The site on the tr-type G domain of translation initiation factor IF-2 from Pelagibacter ubique posed a problem of mixed chemistry. A helix presented leucine, valine and isoleucine side chains among glutamates, and the surrounding loops carried charges of both signs. A binder had to cover the nonpolar surface while leaving the polar groups either paired or solvated.

Target sequence: NRPPIVTVMGHVDHGKTSVLDVLRSANVVSGEFGGITQHIGAYQIQHESNKLTFIDTPGHAAFTEMRARGSKLTDVVVLVVAADDGVKPQTIESIKHAKAANVPIVVAINKCDLPEADPQKIKNQLLEYELIAEDLSGDTLMVEISAKNKKNLDKLVESIVLQAEILD

Starting nanobody (VHH) sequence: EVQLVESGGGLVQPGRSLTLSCAASGFTISGNIMGWYRQAPGKQRELVAAILGSVTYYADSVKGRFTISRDNAKNSIYLQMNSLRPEDTALYYCARMKRRSRPPEPIVWGQGTQVTVSS

This is the structural model for those sequences.
Amino acid sequence: NRPPIVTVMGHVDHGKTSVLDVLRSANVVSGEFGGITQHIGAYQIQHESNKLTFIDTPGHAAFTEMRARGSKLTDVVVLVVAADDGVKPQTIESIKHAKAANVPIVVAINKCDLPEADPQKIKNQLLEYELIAEDLSGDTLMVEISAKNKKNLDKLVESIVLQAEILD
Amino acid sequence: EVQLVESGGGLVQPGRSLTLSCAASGFTISGNIMGWYRQAPGKQRELVAAILGSVTYYADSVKGRFTISRDNAKNSIYLQMNSLRPEDTALYYCARMKRRSRPPEPIVWGQGTQVTVSS
Repeated sequence: NRPPIVTVMGHVDHGKTSVLDVLRSANVVSGEFGGITQHIGAYQIQHESNKLTFIDTPGHAAFTEMRARGSKLTDVVVLVVAADDGVKPQTIESIKHAKAANVPIVVAINKCDLPEADPQKIKNQLLEYELIAEDLSGDTLMVEISAKNKKNLDKLVESIVLQAEILD
Repeated sequence: EVQLVESGGGLVQPGRSLTLSCAASGFTISGNIMGWYRQAPGKQRELVAAILGSVTYYADSVKGRFTISRDNAKNSIYLQMNSLRPEDTALYYCARMKRRSRPPEPIVWGQGTQVTVSS
């Protein structure tokens, strides 16, 4: 009944903040504080008929706070991985946090506008962590985006919504 | 009046293909989460595939063999079923999904179209 609650995670400089900023600037935004602790802020966006609540705190800190309180707030983790850089230590840490909390992951493969970008390499690297893309016959939704160029953000929103409202 | 009408079911041999169609009326499929469910005799109805915009989902049992698609101009969705197996025998339903429902549940069902895979 409530909009899905989303935490964005990933390695530093892979574009977590850029993805959040672009989604916030490109959509109807409303404040929402329901059910969130005083240390975790959130905001709601509306993209066409789709509503999502994003936790305003960086993902690692949000999971630390949720564990300290013994409650789960996140329905979907968006894992941001830069297509020109690949899986890094904070990427791996983010995957471990989401899996330990039994929260499904949608992968945003960012910076696909760069000439060095290699989204297929990212999908292959993520196999080691049991994140298997749909086009590799897996069940993890992976979206190739560019926060800088505002490409495929609608597909990212659609993927988050489908994961949260239909899938587990 | 909101309706979903499935067609294209039939009796087919294992390994063959079949395309199911679902025509929607009384609402626009654009902007809605649409899906295909199936129910085999003696089993619970299960989600086979879903679509929202350009994003699709498939149950593990059908990945690589089934493809969901939609045509907004015809206000229709389709299920292309390849490499059919006897285990795919079921009554197939088109569905419009209730939004923000946990667990997922349809708000509109079609009448269903029977697919029987047998030699």

All structures and changes in binding were computational predictions, and none was measured. Residues were numbered sequentially along each chain, without an antibody numbering scheme. Each variant was built on, and compared with, the best design up to that point, termed the incumbent.

In the starting model, binder CDR2 residues L52 and V55 lay against the target helix around E158, and binder Y57 rested on target L167. Binder I33 in CDR1, with M97 and P104 in CDR3, gathered around target I166, while binder R99 and R100 engaged target E165.

Given R100I, the variant was expected to fall short of the incumbent in binding. The CDR3 arginine had hydrogen-bonded to the backbone of target N1. Isoleucine instead lay against target R2, P3 and P4, keeping the main-chain bond to E165. Neighboring binder R99 lost its salt bridge to target E165, suggesting that the new packing did not repay the polar losses.

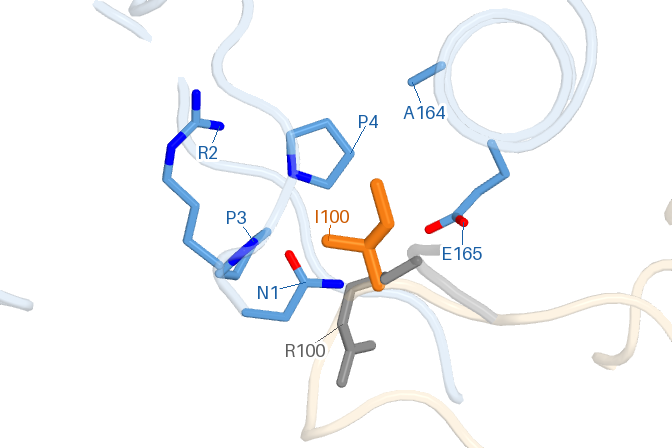
R100I is shown with target N1 to P4, A164 and E165, with the old side chain gray, the new one orange and target residues blue. In every panel, a dashed line is a polar contact in that particular model; the description keeps to bonds found in a majority of the models.

Following S54E, predicted binding was essentially unaltered. This CDR2 position bonded to target E158 through its backbone both before and after, which probably explained why the side chain mattered little.

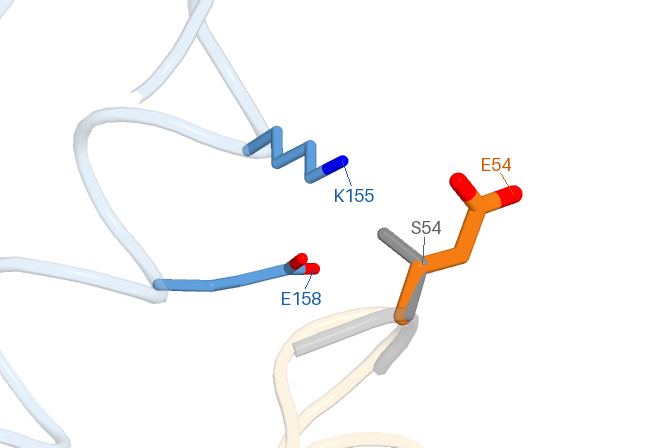
S54E is shown beside target K155 and E158.

The computed effect of Y58R on binding was favorable, and the variant became the incumbent. The CDR2 tyrosine had only grazed target E134, whereas arginine formed a salt bridge with it. Pairing this loop carboxylate was the likely source of the gain, which came even though binder R102 now sat near the like charge of target R2.

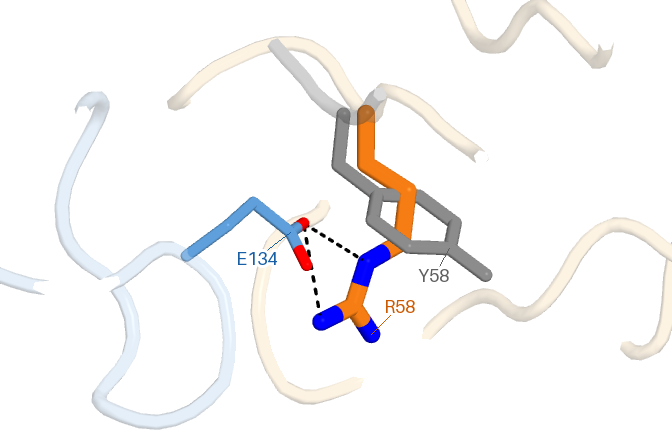
Y58R is shown beside target E134.

The modelled effect of V55H/T56D/Y57N/R100N on binding was strongly negative. Binder V55 had nestled among target L141, K155, E158, S159 and L162. Histidine hydrogen-bonded to S159 and the K155 backbone but gave up the leucines. Binder D56 remained peripheral, N57 still met target L167, and N100 kept a backbone bond to target E165. The salt bridge from binder R58 disappeared. Lost nonpolar packing plausibly contributed, although no mutation was isolated.

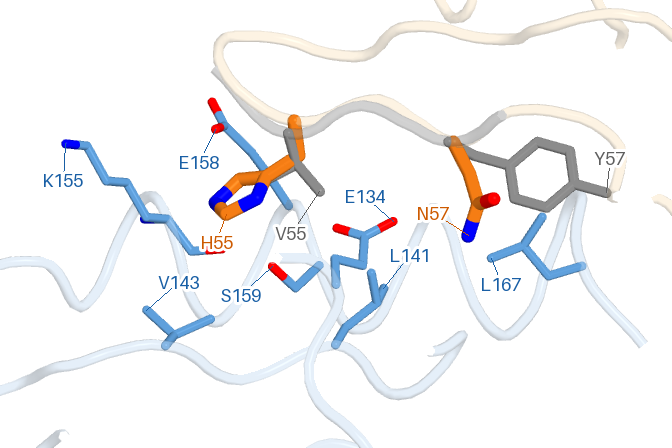
V55H and Y57N are shown with target residues including L141, K155, E158, S159 and L167.

Given Y57Q, the variant was expected to bind less well than the incumbent. The CDR2 ring had rested on target L167, but glutamine made only glancing contacts nearby. Binder M97 also left target I166, and binder S54 lost its bond to target E158. In this setting, glutamine apparently found no substitute for the aromatic packing.

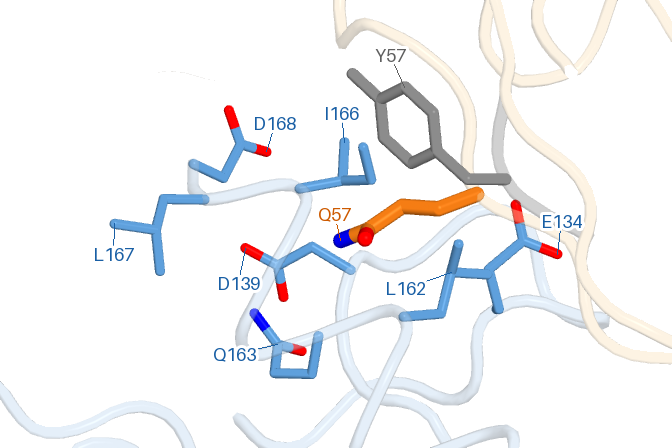
Y57Q is shown with target residues including E134, D139, L162, I166 and L167.

Following I33F/S54D/R58F/R102E, predicted binding was greatly reduced. In the incumbent, binder I33 had contacted target E165 and I166, binder S54 had bonded to target E158, and the two arginines had paired with target E134 and D75. The variant could not be placed reliably on the target, so neither its new contacts nor the cause of the decline could be established.

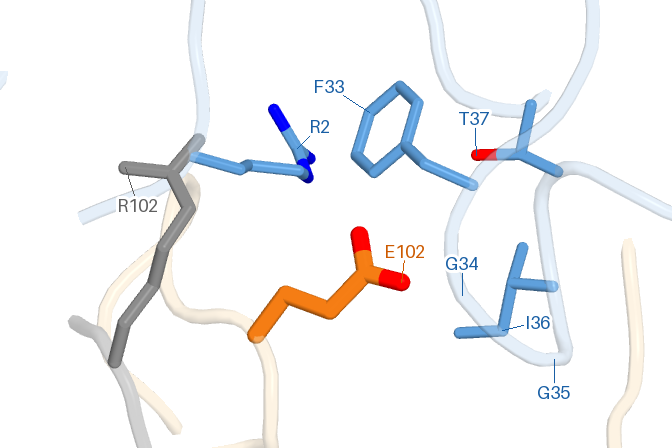
R102E is shown with target R2 and F33 to T37, with the old binder superimposed on the new pose.

The computed effect of R102S on binding was about neutral. Shortening this CDR3 side chain removed both a salt bridge to target D75 and an unfavorable approach to target R2, leaving serine just brushing target K51. The lost attraction and relieved repulsion may have offset each other.

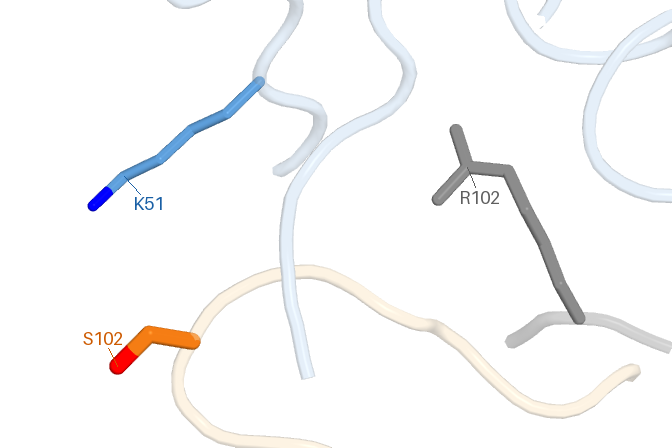
R102S is shown near target K51, with the old binder overlaid on the new pose.

The modelled effect of G31D/I107P on binding was also roughly neutral. In CDR1, aspartate lost the backbone hydrogen bond that glycine had made to target S49, while CDR3 position 107 had no persistent target contact in either form. Binder L47 and Y57 replaced I33 and M97 against target I166, perhaps compensating.

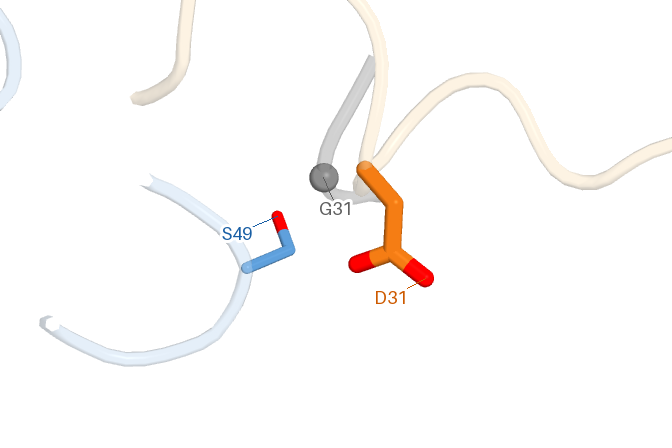
G31D is shown beside target S49.

Given R58Y/P104H/E105L/I107A, the variant was expected to trail the incumbent in binding. Binder H104 kept proline's contact with target I166 and added a hydrogen bond to its backbone, while positions 105 and 107 stayed unengaged. However, Y58 surrendered the salt bridge to target E134, and binder R100 lost its bonds to target N1 and E165. Either loss could have outweighed the new bond.

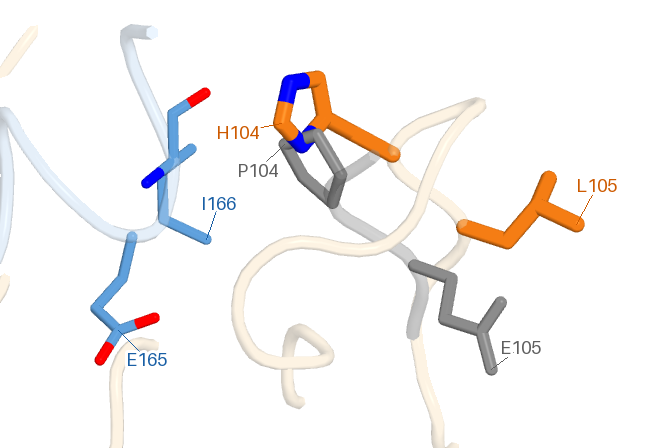
P104H and E105L are shown with target E165 and I166.

Following R102Y/P106E, predicted binding was slightly enhanced, and both CDR3 mutations were carried forward. Tyrosine gave up the salt bridge to target D75 but lay against target R2 and P3, where an uncharged ring could pack without arginine's repulsion. Position 106 made no lasting target contact, yet removing proline could have altered the loop, so the credit could not be divided.

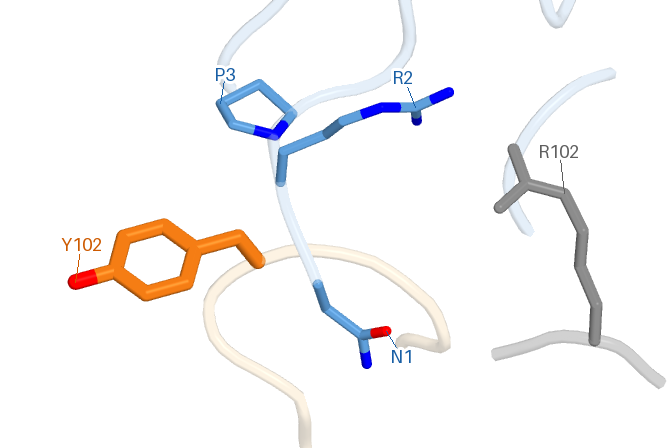
R102Y is shown with target N1, R2 and P3, with the old binder superimposed on the new pose.

The computed effect of R100N on binding was detrimental. Asparagine contacted target P3 but lacked the backbone hydrogen bond that arginine had made to target E165. Because isoleucine had kept that bond and still fared worse, the bond alone could not explain the preference. Arginine may have helped position the surrounding CDR3 loop.

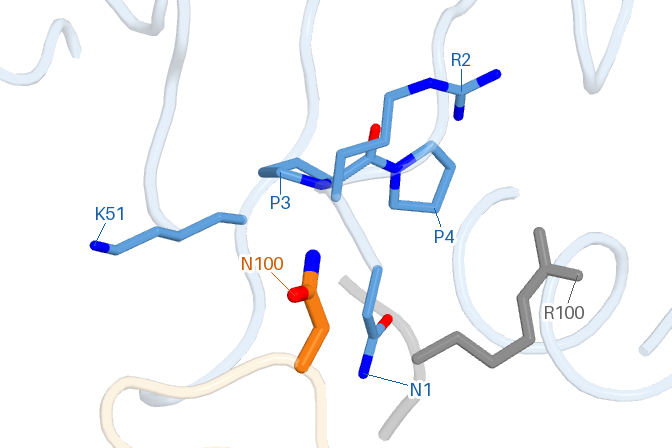
R100N is shown with target N1 to P4 and K51, with the old binder overlaid on the new pose.

The modelled effect of G31R on binding was strongly negative. The glycine backbone had by now been hydrogen-bonding to target E48, S49 and N50, whereas arginine only skimmed S49. A long side chain probably prevented this close approach of CDR1. The earlier tolerance of aspartate had come in a design with less bonding here to lose.

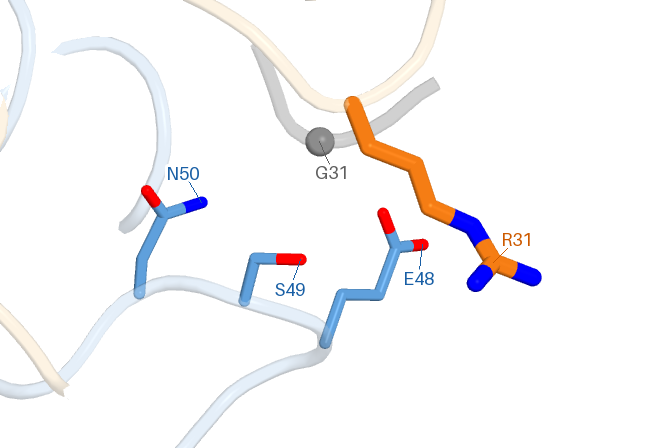
G31R is shown with target E48, S49 and N50.

Given Y57Q/R58Y/P104D/I107Q, the variant was expected to roughly equal the incumbent in binding. Binder Q57 traded contact with target L167 for a hydrogen bond to the D139 backbone and packing against L141 and I166. This may have balanced the loss of the salt bridge between binder position 58 and target E134. Neither CDR3 substitution engaged the target consistently.

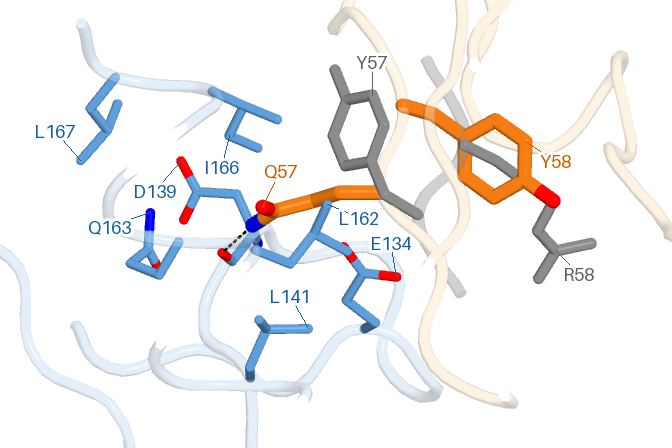
Y57Q and R58Y are shown with target residues including E134, D139, L141 and I166.

Following Y57Q/R58Y alone, predicted binding was again about unchanged. Glutamine lay against target L162 in place of L167, and a backbone hydrogen bond from binder Y58 replaced the salt bridge to target E134. Since both changes ran against earlier single-mutation results, their effects seemed to depend on each other or on the altered CDR3.

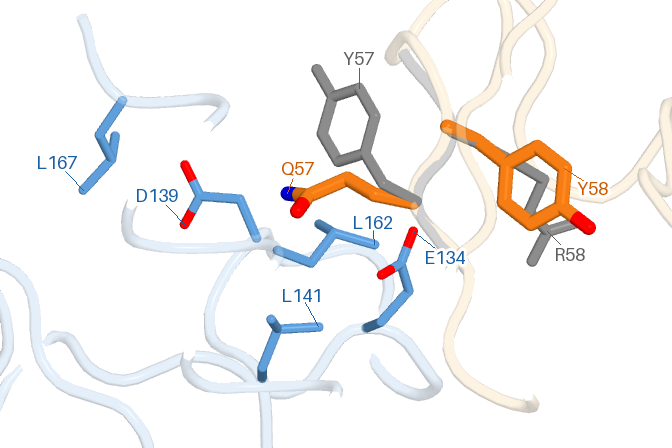
Y57Q and R58Y are shown with target E134, D139, L141, L162 and L167.

The computed effect of Y57Q/R58Y/P104D/E105L on binding was slightly favorable, and this variant became the incumbent. Binder Q57 retained contact with target L167, added L141 and L162, and bonded to the D139 backbone, while binder Y58 only grazed target E134. Binder D104, like the proline, scarcely reached target N1, and position 105 remained unengaged. Nearby, binder R100 and S101 gained backbone-to-backbone bonds with target E165 and R2, respectively. Comparison with the preceding variant pointed to P104D/E105L as a pair, perhaps acting through CDR3 conformation.

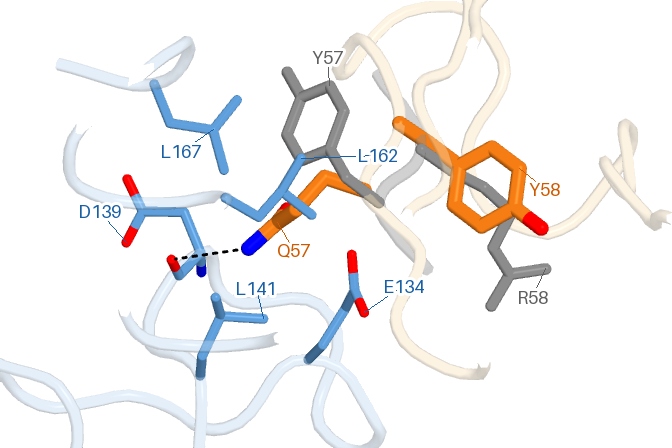
Y57Q and R58Y are shown among target E134, D139, L141, L162 and L167.

The modelled effect of G31D/Q57K/Y102R/D104N on binding was strongly negative. Binder D31 kept hydrogen bonding to target S49 but lost it to E48 and N50, and placed its carboxylate near that of E48. Binder K57 paired with target E134 but left L141 and L162. Binder R102 formed salt bridges to target D75 and D168 while again approaching R2, and binder N104 made no stable contact. The new salt bridges apparently could not offset the repulsions and lost contacts, though no single mutation could be blamed.

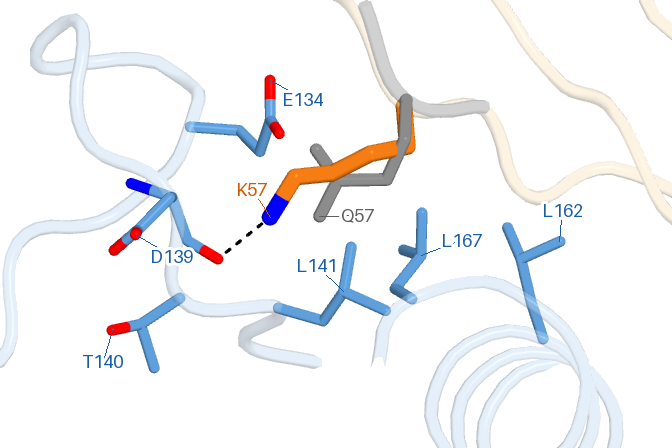
Q57K is shown with target E134, D139, T140, L141, L162 and L167.

The best design overall carried Y57Q/R102Y/P104D/E105L/P106E, with position 58 returned to tyrosine. It was predicted to bind far better than the starting nanobody, and its interface was modelled with confidence.

Final sequence: EVQLVESGGGLVQPGRSLTLSCAASGFTISGNIMGWYRQAPGKQRELVAAILGSVTQYADSVKGRFTISRDNAKNSIYLQMNSLRPEDTALYYCARMKRRSYPDLEIVWGQGTQVTVSS

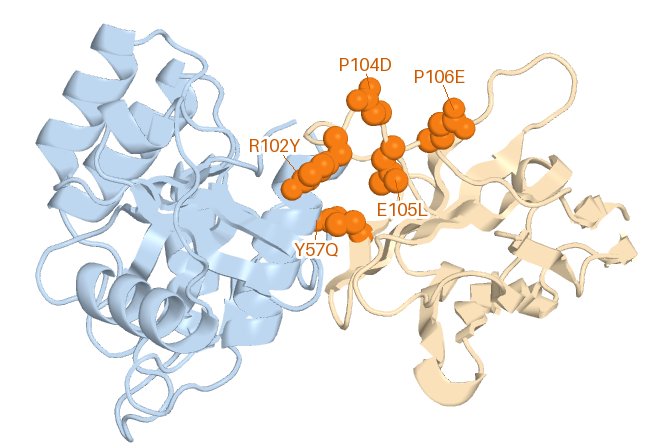
The whole final complex is shown with the target pale blue, the binder pale orange and side chains that differ from the start as orange spheres.

Taken together, the predictions favored nonpolar cover for the target helix, with backbone hydrogen bonds around it. Binder I33 and M97 covered target I166, L52 met target V161, and a compact valine at binder position 55 reached target L141 and L162, although these positions were never varied alone. Glycine was favored at binder position 31, against target E48 to N50. In CDR3, R99, R100 and S101 held target E165 and the adjoining residues, with arginine preferred to isoleucine or asparagine at 100, and an uncharged tyrosine at 102 suited the target's N terminus.

Binder positions 57 and 58 were best chosen together. Tyrosine with arginine supplied packing and a salt bridge to target E134, whereas glutamine with tyrosine, alongside the remodelled CDR3, reached the target D139 backbone and nearby leucines. Binder position 54 accepted serine or glutamate. The predictions argued against bulky arginine at 31 and, less certainly because the mutations came in groups, against a polar replacement at 55, like charges beside target E48 or R2, and salt bridges gained at the expense of packing and backbone hydrogen bonds.